# Shaping a minibinder against a lactococcin 972 family bacteriocin

A tryptophan, set in a loop among small glycine and serine residues, was the most distinctive feature of the site. Nearby were a valine on a strand and another loop carrying an isoleucine and a pair of prolines. This surface belonged to our target, a lactococcin 972 family bacteriocin from Lactobacillales.

The target sequence was: MVCSILASTSVLAVWVDGGQWNYGVGWSGNFGYSDYLHSTRYHTATVRHGGRTSKDYAKPDAWARASLTKIPPTGMEYFYGFE

The starting design, a minibinder of 93 residues, was: RRPRKAHNSAKAARRRAARKGMSASELAEEAVELAMEYISVKMAIMSGTAGPNAEEELDEIVDDLYDVIEDLEEAGDYQEAQAWREWIAFMTQ

Modelled complex:
């Protein structure tokens, strides 16, 4: 799933595809993040901007956590997924 | 547009003069420096270590950022200017 947001507040945990997905602009205003937790499946989280990508992989019950530093942290793409 | 506070007029004028002749690239770098200063003051407020004028300092930085944004627009860099307007909206909510 691709979700590009410029939010006025922090995005709270969103339940999607059986897991918790937290993503958005960090409170400090200088990075974007994507965190995904799934209890039964191997999974991933990704933040991408232009040619830059940060991706993390996790086993069941572990958080996958990706982030990119950029100021302003606009125009970022956020993903979660499964292996 | 928010009106400027009177005690900031001379500082703002000096910053505008310093920006005279800057390229769009140099203006974007100035915006980053102002944003980093803003973040530093905001963190000090949140941690309880800020001085008594911290909120006024935030207002001054926002005013300077709007000036840089206007200069970016004058230079034709509307994408960069819009990104910074959105940043201000996010940080000041």
């Amino acid at each position: 799933m691709v979700c590009s947001i410029l939010a006025s507040t922090s995005v709270l945990a969103v339940w999607v595809d059986g897991g918790q997905w937290n993503y958005g602009v960090g409170w400090s205003g200088n990075f974007g993040y994507s965190d995904y937790l799934h209890s039964t499946r191997y999974h991933t989280a990704t933040v991408r901007h232009g040619g830059r990508t940060s991706k993390d992989y996790a086993k069941p019950d572990a958080w996958a956590r990706a982030s990119l530093t950029k100021i302003p942290p606009t125009g970022m793409e956020y993903f979660y997924g499964f292996e | 547009r928010r009106p400027r506070k009177a005690h900031n007029s001379a500082k703002a004028a000096r910053r505008r003069a310093a920006r005279k002749g800057m390229s769009a690239s140099e203006l974007a770098e100035e915006a980053v420096e102002l944003a980093m200063e803003y973040i530093s003051v905001k963190m000090a407020i949140m941690s309880g270590t800020a001085g008594p004028n911290a909120e006024e300092e935030l207002d001054e930085i926002v005013d300077d950022l709007y000036d840089v944004i206007e200069d970016l627009e004058e230079a034709g860099d509307y994408q960069e200017a819009q990104a910074w307007r959105e940043w201000i909206a996010f940080m000041t909510q």

Every structure and every effect on binding here was computed, and none was tested at the bench.

At the outset, the binder met the target mainly through helix 4. Its Trp84 rested against target Ile71 and Pro72. Its Trp87 also lay on Pro72 and made a hydrogen bond to the backbone of target Gly29. Further along, binder Phe90 covered target Val25 and Gly29, and binder Met91 met target Ser28 and Gly29, just beside that loop tryptophan, Trp27. A script chose the changes, and each mutant was built from and compared with the best design so far, which I call the working design.

(1) The first mutant combined W84Y, E86F and F90R, and it was expected to reduce affinity sharply. All three changes lay on helix 4. Tyrosine offered target Ile71 and Pro72 a smaller ring, phenylalanine replaced a glutamate that had grazed target Thr74, and arginine brought a charge to the position facing target Val25. The binder could no longer be placed with confidence. Weaker nonpolar packing was a plausible cause, though no single change could be blamed.

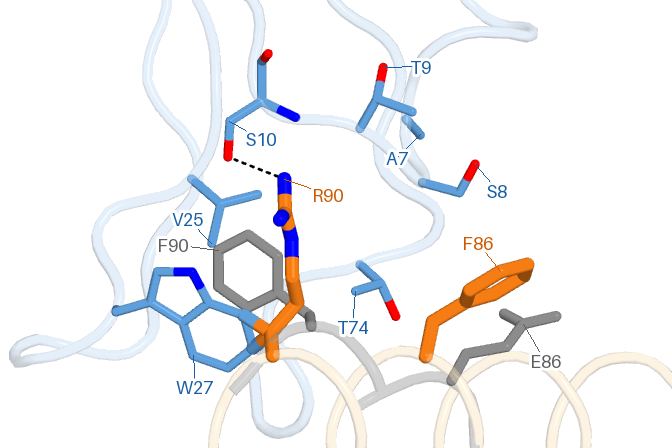
F90R and E86F are shown near target Ser10, Val25 and Thr74, with old side chains in gray, new ones in orange and target residues in blue. Here and below, any dashes link polar atoms that lie close in one sampled model; the description keeps to bonds found in a majority of the models.

(2) With A83T, F90S and M91A together, a large drop in affinity was expected. Binder Ala83 had only brushed target Pro72 and Thr74, whereas Phe90 and Met91 had between them covered target Val25, Ser28 and Gly29. Serine and alanine were probably too short to replace that cover, but there was no reliable complex in which to check.

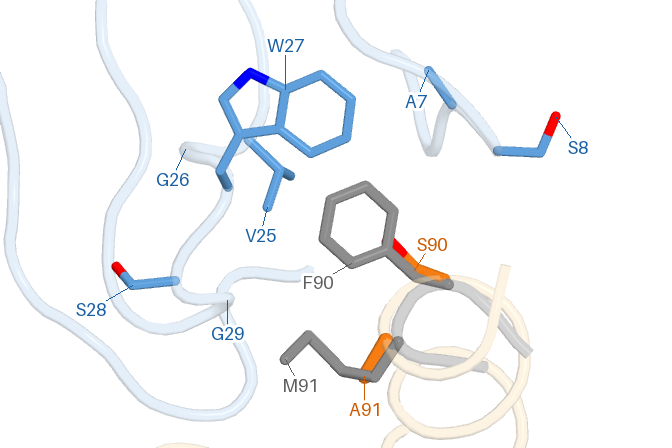
F90S and M91A are overlaid on the earlier design's pose, beside target Val25, Ser28 and Gly29.

(3) Next came W84V, E86V and W87R, a set expected to reduce affinity greatly. Both binder tryptophans on target Pro72 were gone, and the model settled on no dependable arrangement. The flat face of an indole suits a proline ring, so the loss of these side chains seemed a likelier explanation than the change at the lightly engaged Glu86.

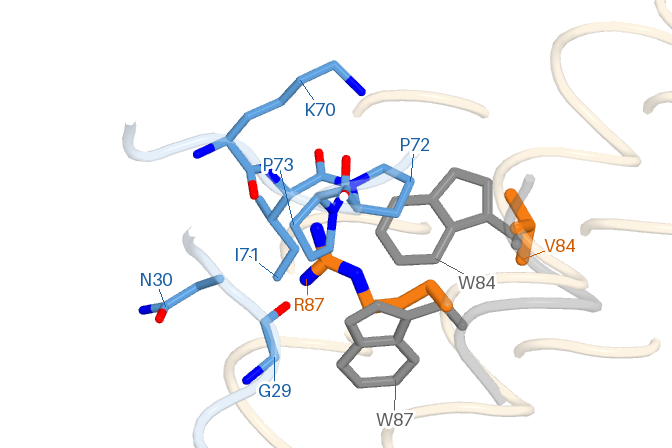
W87R and W84V appear on the earlier design's pose with target Gly29, Ile71 and Pro72.

(4) The single change M43L, on helix 2, was expected to leave affinity about the same. The methionine had made no consistent contact, while the leucine leaned against target Trp27. Elsewhere, binder Met91 lost its contact with target Gly29. The gain and the loss may have cancelled, and the working design kept its methionine.

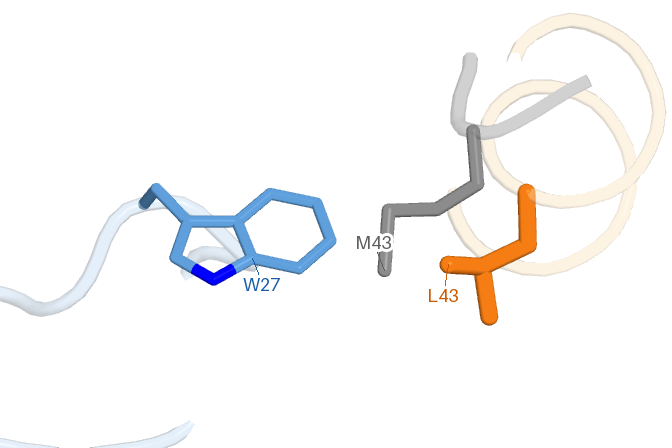
M43L is shown beside target Trp27.

(5) A mutant carrying V32G, I39L and Q93L was predicted to lose a great deal of affinity. On helix 2, Val32 had skimmed target Ile71, and Ile39 had lightly met target Ser28, Asn30 and Ile71. Gln93, at the binder's tail, had no lasting partner. The mutant had no trustworthy placement, and such faint contacts hardly explained the result, although glycine may have loosened the helix.

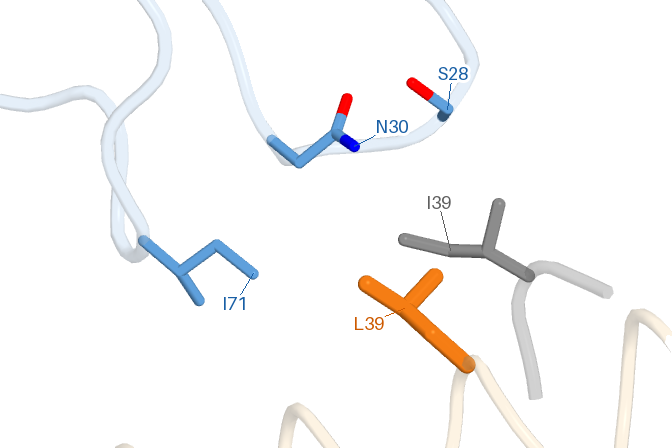
I39L is shown with target Ser28, Asn30 and Ile71.

(6) On its own, W87D was expected to reduce affinity severely. The tryptophan had both packed against target Pro72 and hydrogen-bonded to the backbone of target Gly29, and with aspartate no convincing complex formed. A short, charged side chain offers neither the broad face of an indole nor its hydrogen-bond donor. Because this change came alone, it pointed directly to the importance of binder position 87.

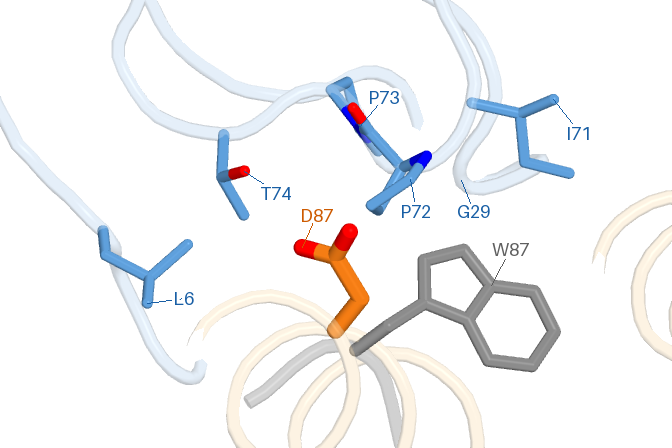
W87D is laid onto the earlier design's pose, near target Gly29, Ile71 and Pro72.

(7) For I39V, A83I and E86F, the expectation was much lower affinity. The original residues had all made only glancing contacts, Ile39 around target Asn30 and Ile71, and the other two around target Thr74. The mutant's position was uncertain, so the contacts left the cause open. Crowding by the branched isoleucine at position 83 was one possibility.

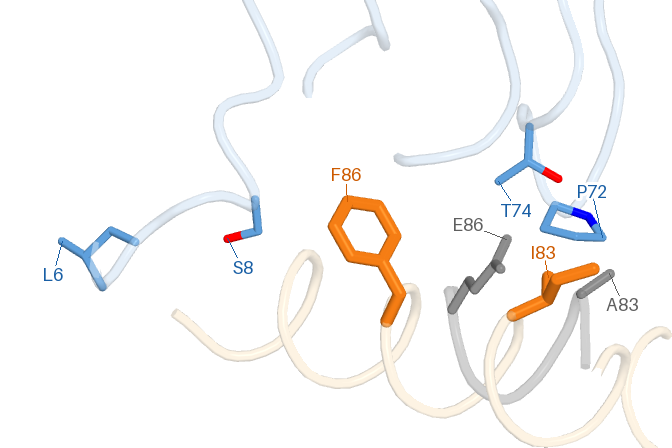
E86F and A83I are shown near target Leu6, Ser8, Pro72 and Thr74.

(8) The helix 4 changes A83L, E86L and F90A were expected to reduce affinity substantially. Leucines replaced residues at the fringe of target Thr74, while alanine removed the ring that had covered target Val25 and Gly29. No clear binding mode emerged. Extra nonpolar bulk at the fringe apparently could not make up for that ring, and may have done harm itself.

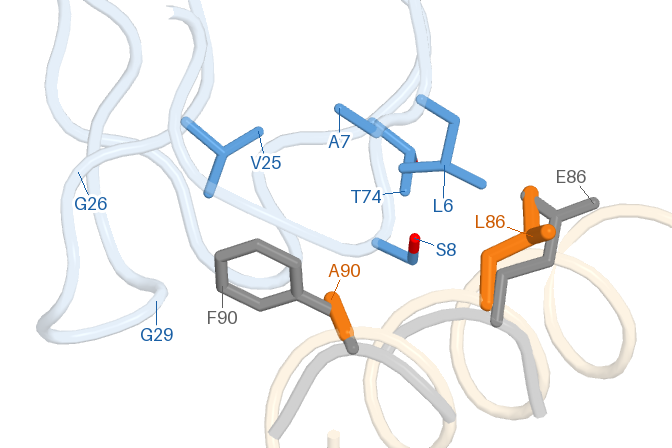
F90A and E86L are superimposed on the earlier design's pose, with target Val25, Gly29 and Thr74.

(9) Taken alone, I39A was expected to reduce affinity. Binder Ile39 had only just reached target Ser28, Asn30 and Ile71, yet the alanine mutant could not be positioned reliably. The larger side chain perhaps filled space between the two target loops or steadied the binder's own helices.

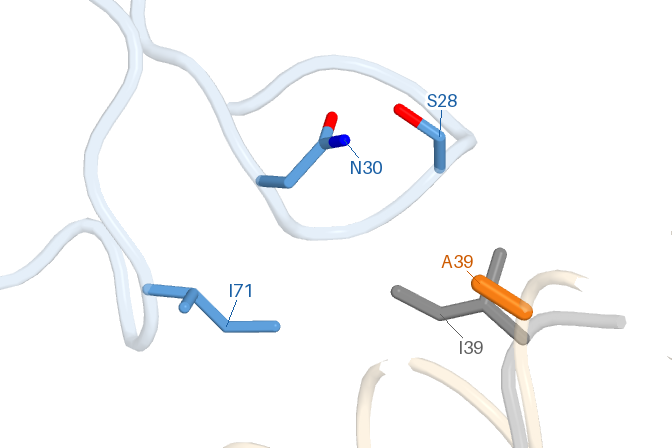
I39A appears beside target Ser28, Asn30 and Ile71.

(10) At the binder's last residue, Q93M left the expected affinity essentially unchanged. Neither glutamine nor methionine held a persistent contact with the target. A more hydrophobic side chain presumably had little to offer from this terminal loop, and the change was not kept.

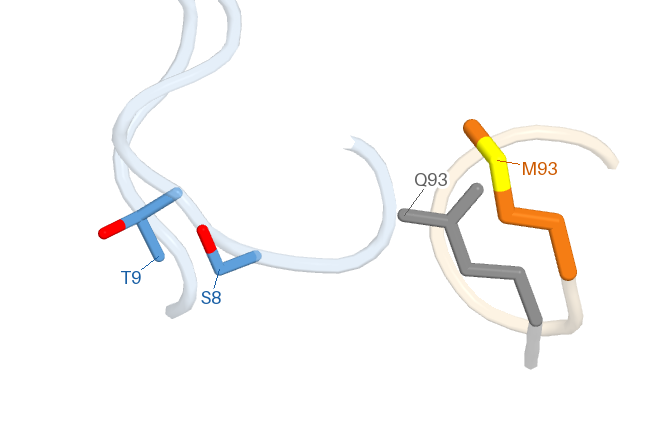
Q93M is shown with target Ser8 and Thr9.

(11) The change A35L, on helix 2, was expected to cut affinity steeply. The alanine had been in marginal contact with target Ile71, and the leucine mutant gave no credible complex. A light contact need not mean spare room, and leucine probably crowded either the target loop or the binder's own core.

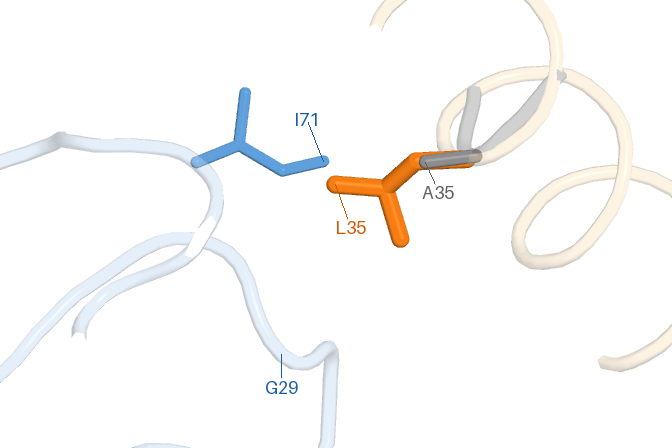
A35L is placed on the earlier design's pose, near target Gly29 and Ile71.

(12) At the same position, A35G was expected to enhance affinity, and this mutant became the working design. Glycine grazed target Ile71 much as alanine had, so its own contact did not explain the gain. In the new model, however, binder Val32 packed against Ile71, Ile39 against target Asn30, and Met43 against target Trp27. Removing a methyl group may have let helix 2 settle closer, which would also fit the result with leucine.

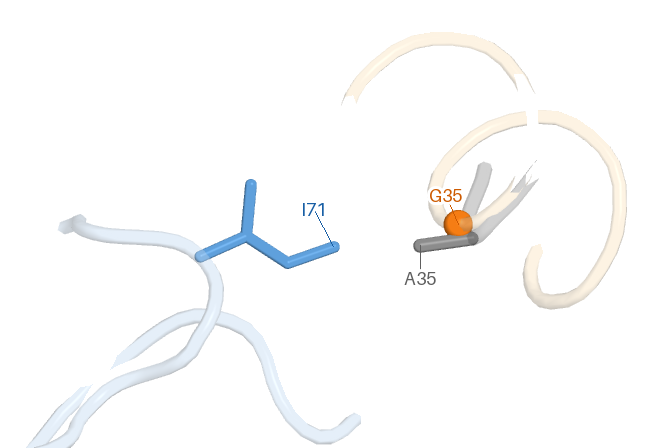
A35G is shown next to target Ile71.

(13) With Gly35 now in place, F90I was expected to reduce affinity. Phenylalanine had lain across target Val25 and Gly29. Isoleucine kept Val25 and met target Ser10, but gave up Gly29. Glycine leaves its backbone open to a flat ring, and a branched aliphatic side chain probably matched that surface less well.

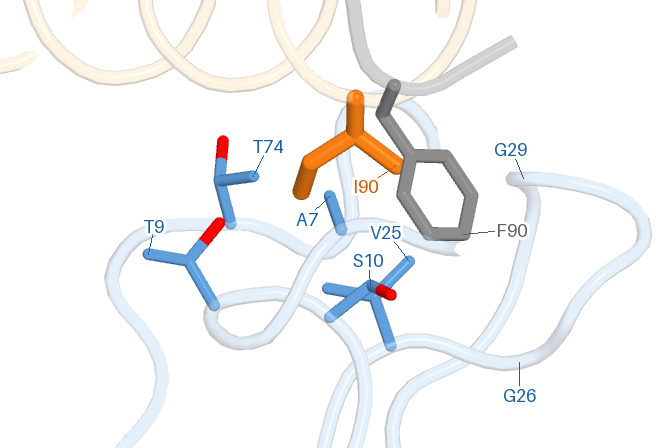
F90I is shown among target Ser10, Val25 and Gly29.

(14) Combining V32R, F90A and M91I brought a large predicted reduction in affinity. The old side chains had all been engaged: Val32 with target Ile71, Phe90 with target Val25 and Gly29, and Met91 with target Ser28. The new ones could not be located with any assurance. The result matched the earlier losses of Phe90, though the other changes could have contributed.

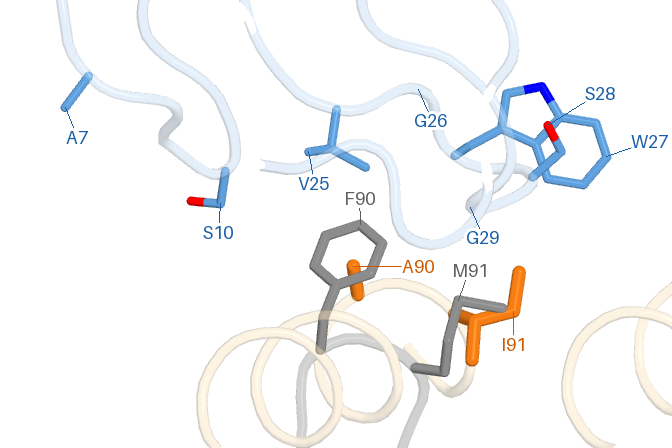
F90A and M91I appear with target Val25, Trp27, Ser28 and Gly29.

(15) Three changes along helix 2, V32I, G35R and I39A, were expected to reduce affinity markedly. This face had met target Ile71 and Asn30, and the mutant found no well-defined fit. Arginine put bulk where leucine had fared badly, and alanine at position 39 had already been unfavorable alone, so either or both may have been responsible.

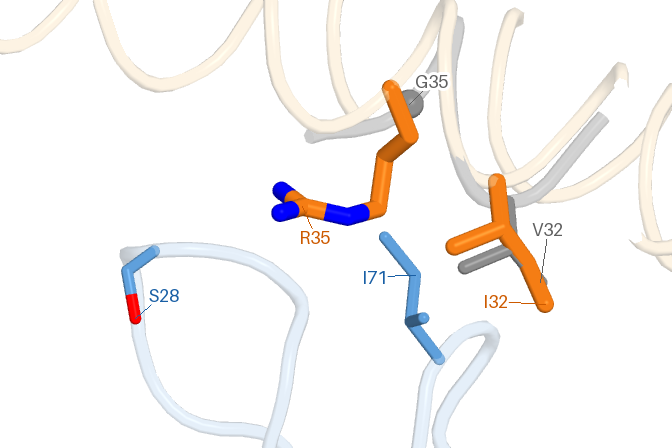
G35R and V32I are overlaid on the earlier design's pose, beside target Ser28 and Ile71.

(16) For the mutant with V32G, I39Y and E86V, affinity was expected to fall a long way. Glycine removed the side chain resting on target Ile71, tyrosine added a large ring at the position facing target Asn30, and valine replaced the glutamate near target Thr74. Without a dependable model, a gap at one spot and crowding at another remained only a guess.

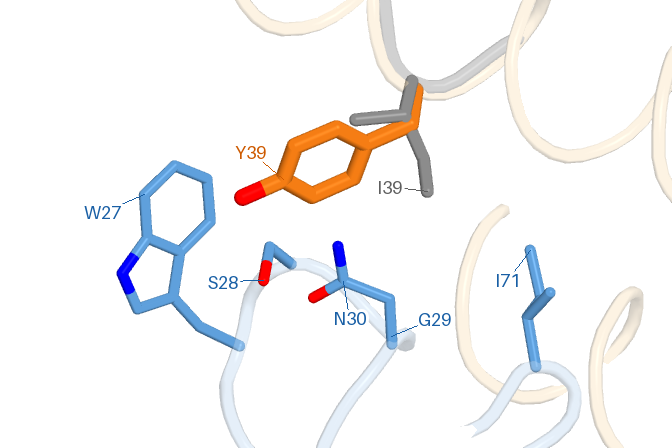
I39Y is drawn on the earlier design's pose, with target Ser28, Asn30 and Ile71.

(17) Together, M46I, W84I and W87L were expected to reduce affinity drastically. Binder Met46, on helix 2, had rested on target Trp27. Both binder tryptophans had covered target Ile71 and Pro72, with Trp87 also bonded to the backbone of target Gly29. The replacements were all hydrophobic, yet no secure placement survived, suggesting that ring shape and hydrogen bonding mattered as well.

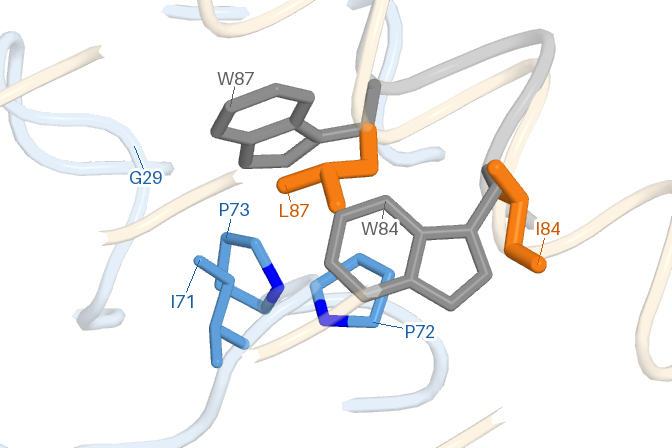
W87L and W84I are set onto the earlier design's pose, near target Gly29, Ile71 and Pro72.

(18) M43L then returned, this time alongside Gly35, and no real shift in affinity was expected. Here the methionine had contacted target Trp27 and the leucine lacked a stable contact, the reverse of mutant 4. Touching Trp27 from this position therefore seemed to count for little, and the working design stayed as it was.

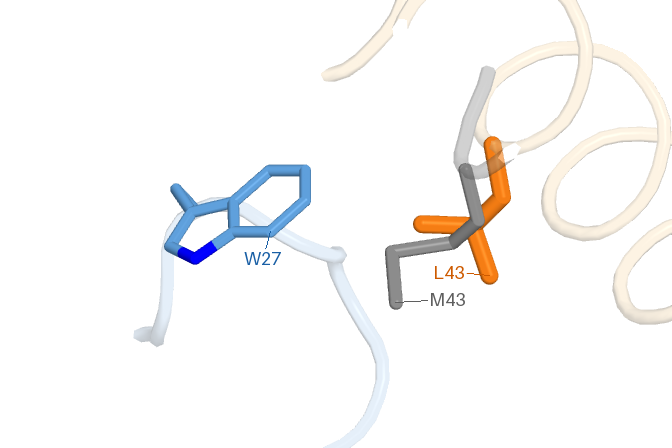
M43L is drawn with target Trp27.

(19) The combination of V32Q, M43L and E86W was expected to enhance affinity greatly, and all three changes entered the working design. Where Val32 had packed against target Ile71, Gln32 hydrogen-bonded to its backbone. Where Glu86 had skimmed target Thr74, Trp86 lay against target Ala7, Val25, Pro73 and Thr74 and hydrogen-bonded to the Ala7 backbone. Leu43 met target Trp27 more faintly than methionine had, and binder Ile39 gained packing on Ile71. Loops often leave backbone groups available to an amide or an indole. Since M43L alone had been neutral, the glutamine and tryptophan were the likely contributors, but their shares could not be separated.

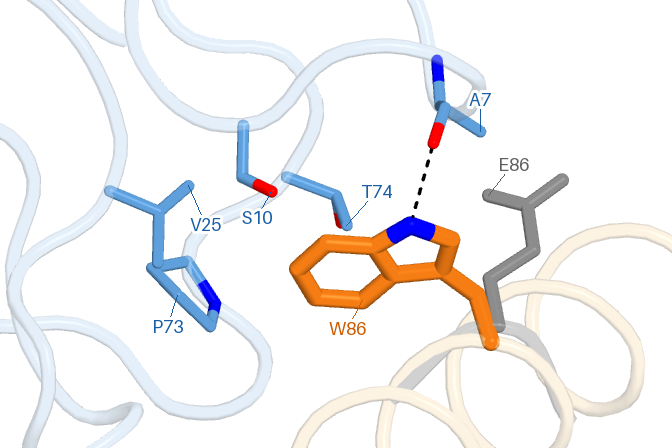
E86W is shown with target Ala7, Val25, Pro73 and Thr74.

That mutant was the best design overall. It differed from the start by V32Q, A35G, M43L and E86W, with far higher predicted affinity and a confidently modelled interface.

Its sequence was: RRPRKAHNSAKAARRRAARKGMSASELAEEAQELGMEYISVKLAIMSGTAGPNAEEELDEIVDDLYDVIEDLEEAGDYQEAQAWRWWIAFMTQ

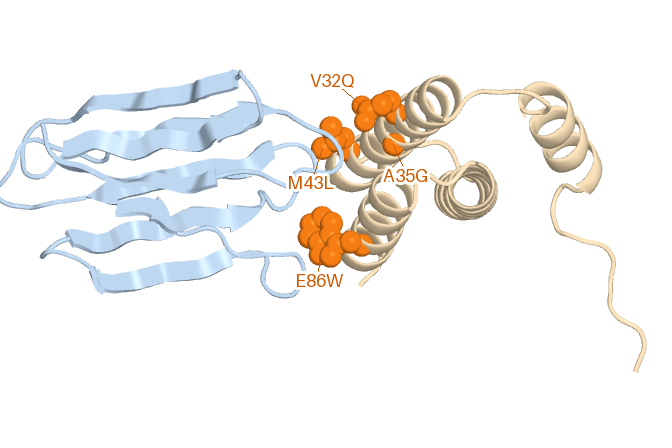
The whole final complex is shown with the target in pale blue, the binder in pale orange and the side chains that differ from the start as orange spheres.

So what did this target want from a binder? The predictions favored an aromatic face on helix 4, with Trp84 and Trp87 over target Ile71 and Pro72, Trp86 reaching from target Ala7 to Pro73 and Thr74, and Phe90 across target Ser10, Val25, Trp27 and Gly29. Single changes supported Trp87 and Phe90 directly, while the case for Trp84 and Trp86 rested on contacts and combined changes. The favored hydrogen bonds went to the target's loop backbone, from binder Gln32, Trp86 and Trp87.

On helix 2, the models preferred glycine at position 35 and a substantial nonpolar side chain, isoleucine, at position 39. Binder Met46 and Met91 completed the interface at target Trp27 and Ser28, while positions 43 and 93 tolerated the changes tried. The predictions argued against adding bulk at position 35, trimming position 39, or trading the interface rings for small, charged or merely aliphatic side chains.